# Editing an antibody against a phage protein

The antibody Fv covers a patch of helix, strand and loop on its target, a phage protein, where aromatic and aliphatic side chains lie among charges of both signs. All structures here are computer models, and every effect on binding is predicted from them rather than measured.

Target sequence: MIDVTTVSQNDPFEFQVTVKEKDSESQHRVTMGSDDYHKLGGNDTSPEECIEAAFRFLLDREPKESILGKFDVSVISRYFPEFRDKFPDYLKA

Starting binder: VH: QVQLVQSGAEVKKPGASVKVSCKASGYISTFSEINWVRQATGQGLEWMGWIALLRGVTGYAQKFQGRVTMTRNTSISTAYMELSSLRSEDTAVYYCARRNENSPINTLEYWGQGTTVTVSS VL: QSVLTQPPSVSAAPGQKVTISCSGSSSNIGGNYVSWYQQLPGTAPKLLIYDDNERPSGIPDRFSGSKSGTSATLGITGLQTGDEADYYCGTMDKSNGGTTVFGGGTKLTVL

Predicted starting complex, target first:
Amino acid sequence: MIDVTTVSQNDPFEFQVTVKEKDSESQHRVTMGSDDYHKLGGNDTSPEECIEAAFRFLLDREPKESILGKFDVSVISRYFPEFRDKFPDYLKA
Amino acid sequence: QVQLVQSGAEVKKPGASVKVSCKASGYISTFSEINWVRQATGQGLEWMGWIALLRGVTGYAQKFQGRVTMTRNTSISTAYMELSSLRSEDTAVYYCARRNENSPINTLEYWGQGTTVTVSS
Amino acid sequence: QSVLTQPPSVSAAPGQKVTISCSGSSSNIGGNYVSWYQQLPGTAPKLLIYDDNERPSGIPDRFSGSKSGTSATLGITGLQTGDEADYYCGTMDKSNGGTTVFGGGTKLTVL
């Protein structure tokens, strides 16, 4: 369960993300610049939906405890070069 | 406790290559990266690039594209920066640095002691 | 040739205050958190401020950071002779796929 709450709609967007599992949860603070938002989801996807999709991508690959507590979405492609190529698969869950 | 320990000083001739090592202690995850920053005498800090310690993904500053290669050996938690075709302008202190994992990006909290590379004929 | 512009030097007397500016653009300071580094002579840089205005453990509250638009400012009050150092701002720049950029550095002299 991924819960995305918008903290700021200024540029960059800021979000509080809570990942809930049966016996635990993790908290993450995430930023996304407007340029990155347009590249990832464009006009048909909300900023919150982009962040949720990004977390689905990450959670397929890493346990929630290994995901950075605070990061900008552009950091994901540093560690997962396939991110931009695979991300559309996560938008229309 | 995170610590970064670098290899010792190097003296090189123009046209040679240098390879600096940086051993990281502490927990290493997919999100652990080493950044390389250099500083010529009396000059500012110049970012060269980064490498992810586990997956080996790299990113280089455009100025160093084609001359820099960053690698790692995961079994000993060590990153390497190799700079080729050395010129006198490459004389600098080379630092490795690790980001603060509680910050969004590019906040370099942990720094190695620096490795002096001197390029002279 | 620094992406971020800082004054080359600043000075003030012990006990006084000083500010150091860092000017950038929307691709760096305007869209990303700013950090500040102190470099004492002969040593590696040390993180002084992160996330625009946060202090790591052990950094006294006389050091402060702020950001407005595409500019950031480091404030130092109660100046001490031990504060003589070079100070660098740093952040991410997204114009080339996400790089780290620094200001040119500011030498602080405590008279």
């Amino acid at each position: 369960m991924i819960d995305v709450t918008t903290v700021s709609q200024n540029d960059p967007f800021e979000f509080q993300v809570t990942v809930k599992e049966k016996d635990s949860e993790s908290q993450h603070r995430v930023t996304m610049g407007s340029d990155d938002y347009h590249k990832l989801g464009g006009n048909d996807t909300s900023p919150e939906e982009c962040i949720e999709a990004a977390f689905r991508f990450l959670l397929d690959r890493e346990p929630k405890e290994s995901i950075l507590g605070k990061f900008d979405v552009s950091v994901i492609s540093r560690y997962f070069p396939e991110f931009r190529d695979k991300f559309p698969d996560y938008l229309k869950a | 406790q995170v610590q970064l320990v670098q290899s010792g000083a190097e003296v090189k001739k123009p046209g040679a290559s240098v390879k600096v090592s940086c051993k990281a202690s502490g927990y290493i995850s997919t999100f652990s990266e080493i950044n390389w920053v250099r500083q010529a005498t009396g000059q500012g800090l110049e970012w060269m690039g980064w490498i992810a310690l586990l997956r080996g993904v790299t990113g280089y500053a455009q100025k160093f594209q084609g001359r820099v290669t960053m690698t790692r050996n995961t079994s000993i938690s060590t990153a390497y920066m190799e700079l080729s075709s050395l010129r006198s302008e490459d004389t600098a202190v080379y630092y490795c640095a690790r980001r603060n994992e509680n910050s969004p990006i590019n906040t370099l909290e942990y720094w190695g002691q620096g490795t002096t590379v001197t390029v002279s004929s | 040739q620094s992406v971020l512009t800082q004054p080359p030097s600043v000075s003030a007397a012990p006990g006084q205050k000083v500010t150091i500016s860092c000017s950038g653009s929307s691709s760096n300071i305007g869209g990303n958190y700013v950090s500040w580094y102190q470099q004492l002579p002969g040593t590696a840089p040390k993180l002084l401020i992160y996330d625009d205005n946060e202090r790591p453990s052990g950094i006294p509250d006389r050091f402060s950071g702020s950001k407005s638009g595409t500019s950031a400012t480091l404030g130092i009050t109660g100046l001490q002779t031990g504060d003589e150092a070079d100070y660098y701002c740093g952040t991410m720049d997204k114009s080339n796929g996400g790089t780290t950029v620094f200001g040119g550095g500011t030498k602080l002299t405590v008279l």

H: and L: mark the binder's heavy and light chains, each numbered sequentially; unprefixed residues belong to the target. Each variant is built on and compared with the incumbent, the best design so far.

## H:Thr30Ser and H:Ile105Val

Would you expect these edits to help the binder engage the target?

Result: Yes, they are predicted to help, and the variant becomes the incumbent. In CDR-H1, H:Ser30 keeps threonine's hydrogen bond to Glu62 and adds one through its backbone. In CDR-H3, H:Val105 still rests against Val75 and Arg78. Both edits remove a methyl group, and either could be responsible.

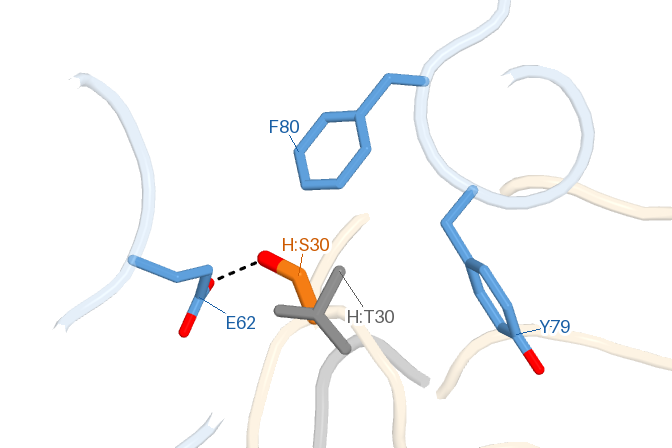
H:Thr30Ser, old side chain gray and new orange, with target residues Glu62, Tyr79 and Phe80 in blue. Here and below, any dashes link polar atoms that lie close in one sampled model; the text follows the consensus of the predictions, so the two can differ.

## H:Ser30Gly and H:Val105Ile

Are these gain-of-affinity substitutions?

Result: No, predicted affinity falls. H:Gly30 retains the backbone bond to Glu62 but loses the side-chain bond and the packing against Glu62 and Phe80. H:Ile105 keeps valine's partners, making the missing serine the likelier cause.

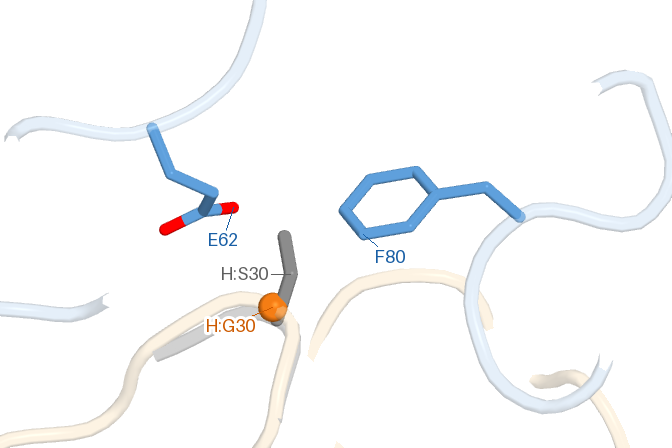
H:Ser30Gly beside Glu62 and Phe80.

## H:Ser30Tyr and H:Arg99Gly

Briefly, what do these edits do to binding?

Result: They greatly impair predicted binding. H:Tyr30, perhaps too bulky for serine's place, leaves Glu62 and Phe80 and only grazes Glu65 and Ser66. H:Gly99 gives up arginine's light contact with Leu68 and Tyr79 and may loosen CDR-H3.

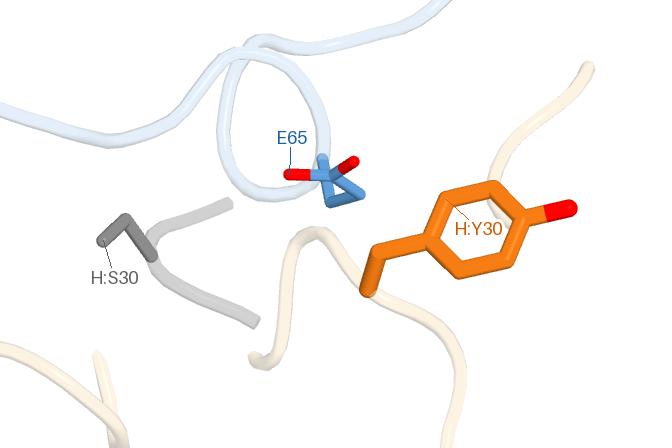
H:Ser30Tyr near Glu65, with the old binder laid onto the new pose.

## H:Phe31Leu and H:Arg55Tyr

Is this variant predicted to be the better binder?

Result: No, it is predicted to be worse. H:Phe31 spans a largely hydrophobic patch including Ile67, Leu68, Tyr79 and Phe80, whereas leucine reaches only Ser66. In CDR-H2, H:Tyr55 trades arginine's Glu82 salt bridge for a hydrogen bond to Glu62. The pose shifts, and H:Ser30 loses its bonds to Glu62.

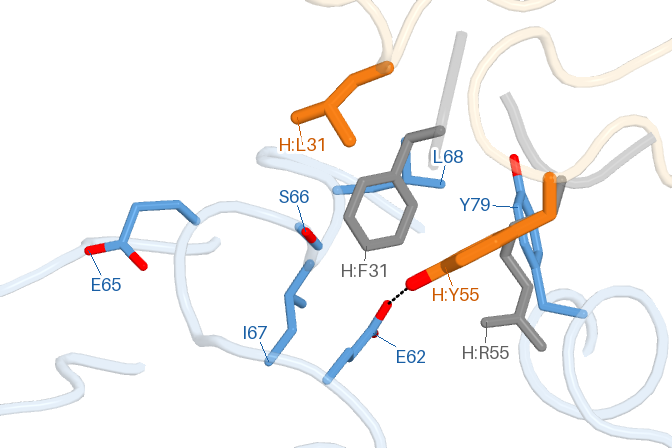
H:Phe31Leu and H:Arg55Tyr near Glu62, Ser66 and Tyr79, with the old binder laid onto the new pose.

## H:Tyr27Phe, H:Ser30Gly, H:Ser103Thr and L:Gly98Ala

In deciding what to keep, should we expect this variant to bind worse than the incumbent?

Result: Yes, far worse in the prediction. Removing the hydroxyls of H:Tyr27 and H:Ser30 removes their side-chain hydrogen bonds to Ser66 and Glu62, respectively. L:Ala98 loses glycine's backbone bond to Arg78, while H:Thr103, like serine, only brushes Lys70. The losses plausibly add up.

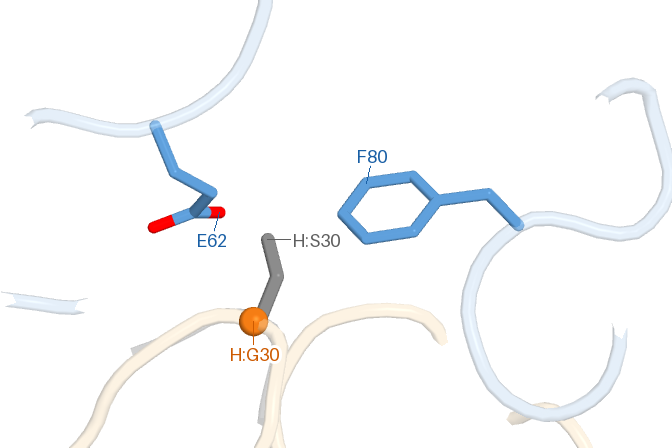
H:Ser30Gly with Glu62 and Phe80.

## H:Ser30Gly, H:Gly56Asp, H:Val105Ile and L:Thr100Ala

Is this variant likely to gain or lose affinity?

Result: It is predicted to lose affinity. H:Gly30 again holds Glu62 by its backbone alone, and H:Ile105 finds no new partner. Neither H:56 nor L:100 steadily touches the target before or after, so the pair already tried at H:30 and H:105 could explain the decline.

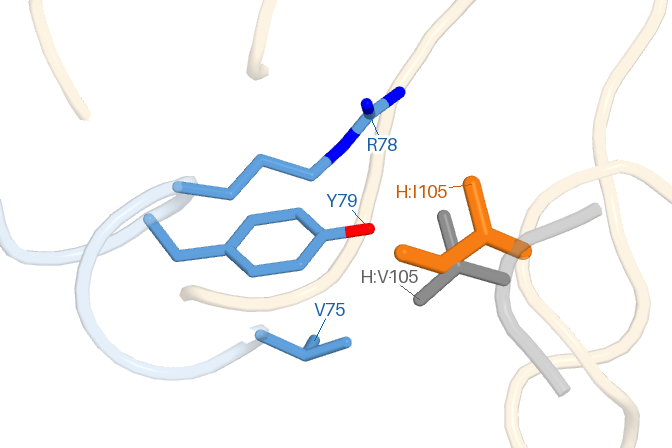
H:Val105Ile beside Val75, Arg78 and Tyr79.

## H:Arg55Leu and H:Pro104Tyr

Would you expect this pair to help engagement?

Result: Yes, modelled engagement improves, and both edits are carried forward. Where proline only skims Lys70, H:Tyr104 lies across the strand residues Arg29, Thr31, Lys70 and Phe71, and its backbone hydrogen-bonds to that of Asp72. Nearby, H:Asn102 gains a backbone bond to Lys70. H:Leu55 surrenders the Glu82 salt bridge but sits against Tyr79 and Phe80, whose rings suit a nonpolar neighbour. The broader CDR-H3 contact looks important, though neither edit is tested alone.

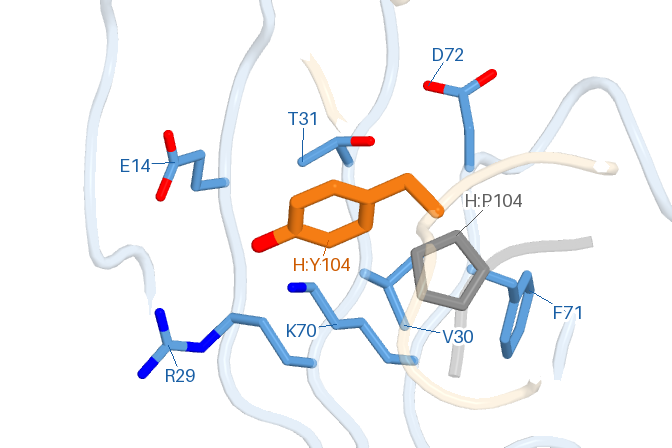
H:Pro104Tyr with Arg29, Thr31, Lys70, Phe71 and Asp72.

## H:Ser29Gln, H:Phe31Trp, H:Val105Met and L:Gly98Ala

Do these substitutions bring a gain in affinity?

Result: No, they reduce computed affinity. H:Trp31 reaches Phe71 and Val75 and hydrogen-bonds to Glu62, but leaves Ser66 and Ile67. H:Met105 meets Asp72, L:Ala98 forms a backbone bond to Arg78, and H:Gln29 stays peripheral. Hydrogen bonds from H:Asn106 to Arg78 and L:Tyr33 to Thr31 disappear. These mixed changes do not clearly explain the loss.

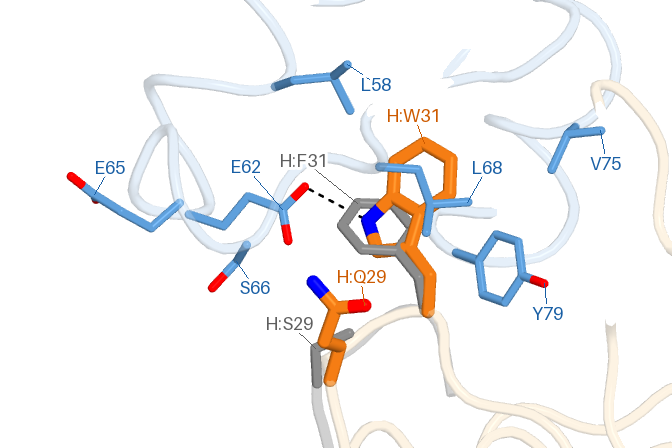
H:Phe31Trp and H:Ser29Gln with Glu62, Ser66, Leu68 and Tyr79.

## H:Tyr104Lys and H:Val105Ile

In short, what happens to binding?

Result: Predicted binding is severely impaired. The variant cannot be placed reliably on the target, so its contacts are unknown. Lysine removes the ring at H:104 and would bring positive charge near Arg29 and Lys70, a plausible but unproven cause.

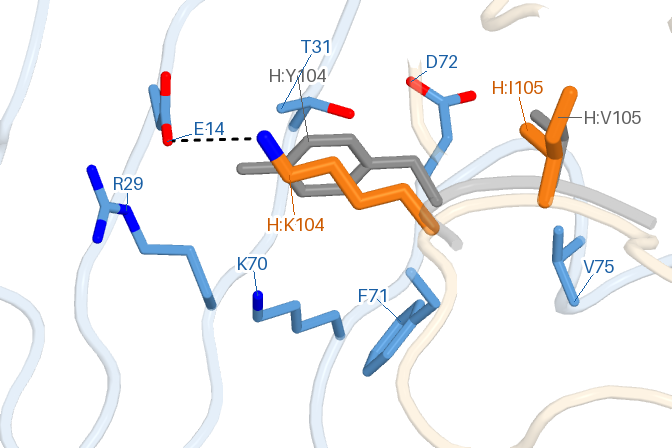
H:Tyr104Lys and H:Val105Ile with Arg29, Lys70, Asp72 and Val75.

## H:Trp50Tyr, H:Leu55Val, H:Arg99Met and H:Asn102Gln

Is this variant predicted to outdo the incumbent?

Result: No, it is predicted to bind far worse. H:Met99 cannot supply arginine's hydrogen bond to Tyr79, and H:Gln102 bonds to the Glu65 backbone instead of to Lys70. H:Tyr50 keeps Arg78 but loses Tyr79, while H:Val55 exchanges Phe80 for Pro81. The pose shifts and H:Tyr104 leaves Arg29 and Thr31; no single edit can be blamed.

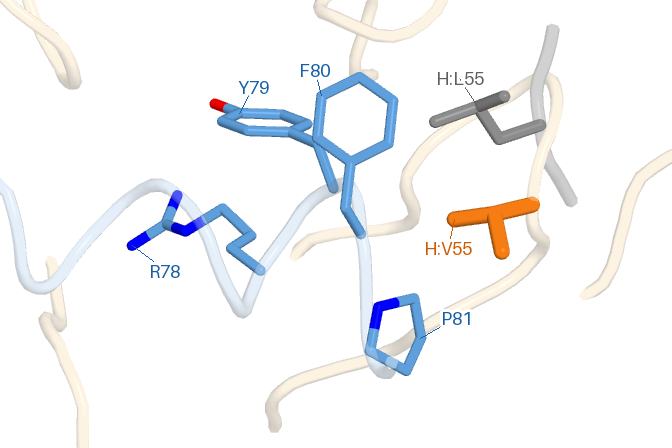
H:Leu55Val beside Arg78, Tyr79, Phe80 and Pro81.

## H:Trp50Tyr and H:Asn106Pro

As we choose between designs, should this one bind worse than the incumbent?

Result: No, it is expected to bind better and becomes the incumbent. In CDR-H2, H:Tyr50 gives up Tyr79 packing but hydrogen-bonds to the Arg78 backbone. H:Pro106 stays against Arg78 without asparagine's bonds to Arg78 and Tyr79, perhaps compensating by stiffening CDR-H3. Elsewhere, H:Asn35 bonds to Arg78, H:Val105 settles against Val75, and L:Lys94 pairs with Asp36.

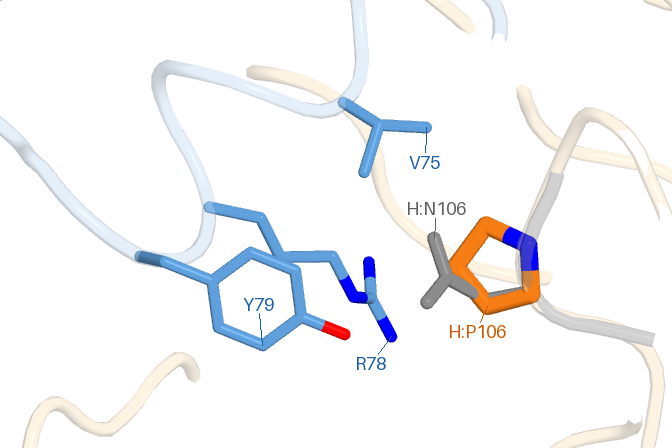
H:Asn106Pro beside Val75, Arg78 and Tyr79.

## H:Tyr104Glu and L:Thr100Leu

How would you assess this variant: affinity gained or lost?

Result: A large loss is predicted. H:Glu104 preserves the backbone bond to Asp72 and adds a hydrogen bond to Thr31, but no longer covers Arg29, and H:Asn102 releases Lys70. L:Leu100 loses threonine's faint contact with Arg78. Partly burying a carboxylate may cost more than its new bonds repay.

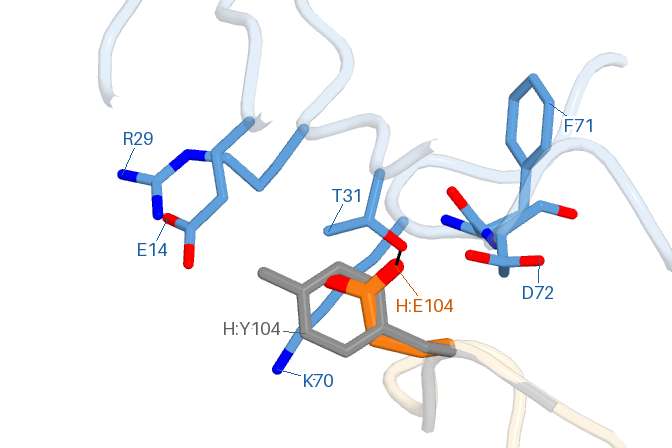
H:Tyr104Glu with Arg29, Thr31, Lys70 and Asp72.

## H:Tyr104Val, L:Tyr50Phe, L:Asp51Leu and L:Lys94Leu

Would you expect these edits to aid engagement?

Result: No, they are predicted to hinder it greatly, and no reliable pose emerges. Leucines cannot reproduce the salt bridges from L:Asp51 to Lys70 or from L:Lys94 to Asp35 and Asp36. H:Val104 lacks tyrosine's broad face, while L:Phe50 removes a hydroxyl near Lys70. Lost charge pairing and packing may both contribute.

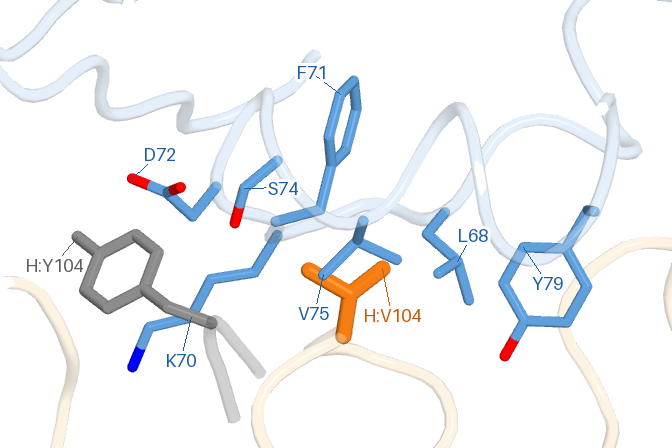
H:Tyr104Val near Lys70, Phe71 and Asp72, with the variant laid onto the earlier design's pose.

## H:Tyr50Trp, H:Thr58Lys, H:Tyr104Thr and L:Thr99Ser

Is this a gain-of-affinity combination?

Result: No, predicted affinity is about unchanged, so the incumbent stays. H:Thr104 keeps the Asp72 backbone bond and packs against just Phe71 and Asp72. H:Trp50 trades its predecessor's hydrogen bond for Tyr79 packing, and the other edited positions make no steady contact. Threonine's preference for extended backbones may help offset its smaller surface.

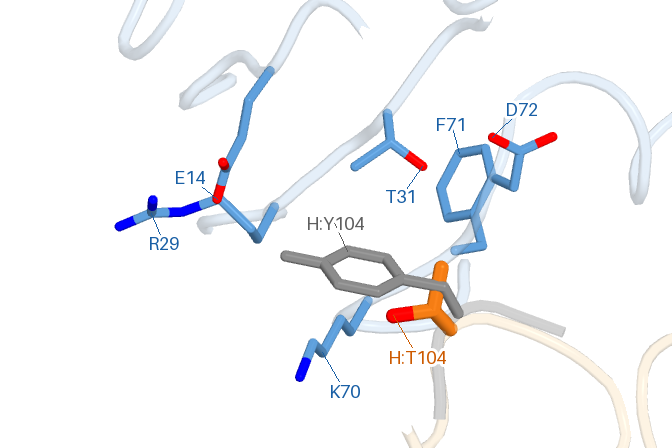
H:Tyr104Thr with Thr31, Lys70, Phe71 and Asp72.

## H:Tyr50Trp and H:Tyr104Gln

Briefly, how does binding respond?

Result: Modelled binding is impaired. H:Trp50 again contacts Arg78 and Tyr79. H:Gln104 keeps the Asp72 bond and adds others to Thr31 and the backbones of Arg29 and Phe71. Extra hydrogen bonds need not help, possibly because ordering a flexible amide and stripping its water is costly.

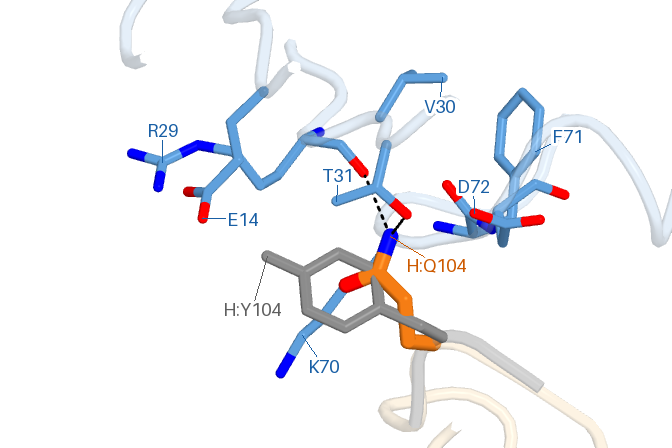
H:Tyr104Gln with Arg29, Thr31, Phe71 and Asp72.

## H:Phe31Lys and L:Lys94Tyr

Is this variant predicted to be the stronger binder?

Result: No, it is predicted to be weaker. H:Phe31 packs against Ser66 in the incumbent, whereas lysine only skims Glu65 through Leu68. In CDR-L3, neutral L:Tyr94 forfeits the salt bridges to Asp35 and Asp36. Either loss could matter.

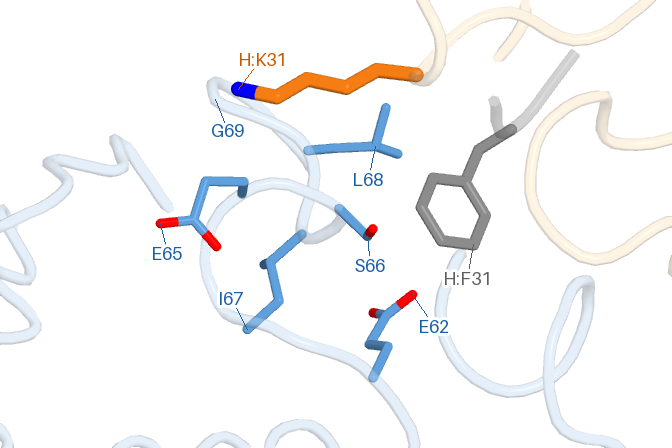
H:Phe31Lys beside Glu65, Ser66, Ile67 and Leu68.

## H:Tyr50Trp, H:Gly56Asp, H:Glu109Leu and L:Asn32Ser

In weighing this variant, should we expect worse binding than the incumbent's?

Result: No, better binding is predicted, and the edits are kept. H:Trp50 regains Tyr79 packing at the expense of the bond to the Arg78 backbone. H:56 and H:109 make no steady contact before or after, and L:Ser32 loses a glancing contact with Ser74. The contacts do not explain the gain, especially as H:Tyr50Trp also appears in unimproved variants.

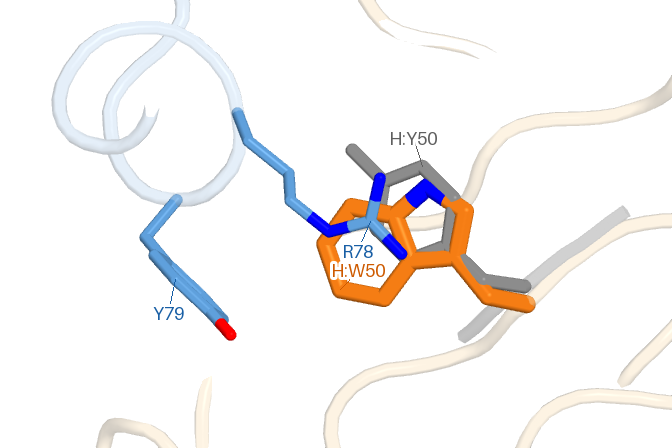
H:Tyr50Trp beside Arg78 and Tyr79.

## The resulting design

This last incumbent is the overall best, predicted to bind far better than the start. It carries H:Thr30Ser, H:Arg55Leu, H:Gly56Asp, H:Pro104Tyr, H:Ile105Val, H:Asn106Pro, H:Glu109Leu and L:Asn32Ser, with H:Trp50 restored.

Final binder: VH: QVQLVQSGAEVKKPGASVKVSCKASGYISSFSEINWVRQATGQGLEWMGWIALLLDVTGYAQKFQGRVTMTRNTSISTAYMELSSLRSEDTAVYYCARRNENSYVPTLLYWGQGTTVTVSS VL: QSVLTQPPSVSAAPGQKVTISCSGSSSNIGGSYVSWYQQLPGTAPKLLIYDDNERPSGIPDRFSGSKSGTSATLGITGLQTGDEADYYCGTMDKSNGGTTVFGGGTKLTVL

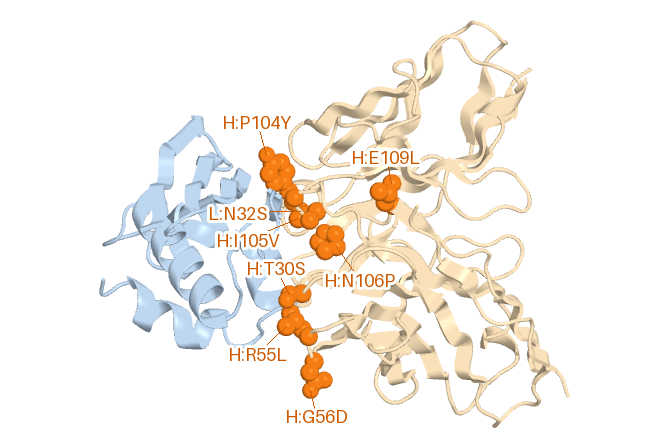
The final complex, target pale blue and binder pale orange, with side chains that differ from the start as orange spheres.

## What this target wants

Because the edits come in groups, preferences at single positions are inferences. The predictions favor a small hydroxyl at H:30 for Glu62, phenylalanine at H:31 against Ser66 through Leu68 and Tyr79, and leucine at H:55 against Tyr79 and Phe80. Around Val75, Arg78 and Tyr79, they favor an aromatic H:50, valine at H:105 and proline at H:106, with H:Glu33 and H:Arg99 retained as polar partners.

On the strands, they favor tyrosine at H:104, its backbone paired with Asp72, although threonine holds level in one combination. The light chain supplies complementary charges: L:Asp51 for Lys70 and L:Lys94 for Asp36.

The predictions disfavor variants with glycine or tyrosine at H:30; leucine, tryptophan or lysine at H:31; or lysine, glutamate, glutamine or valine at H:104. They also disfavor those that replace H:Arg99 or the light chain's salt-bridging residues.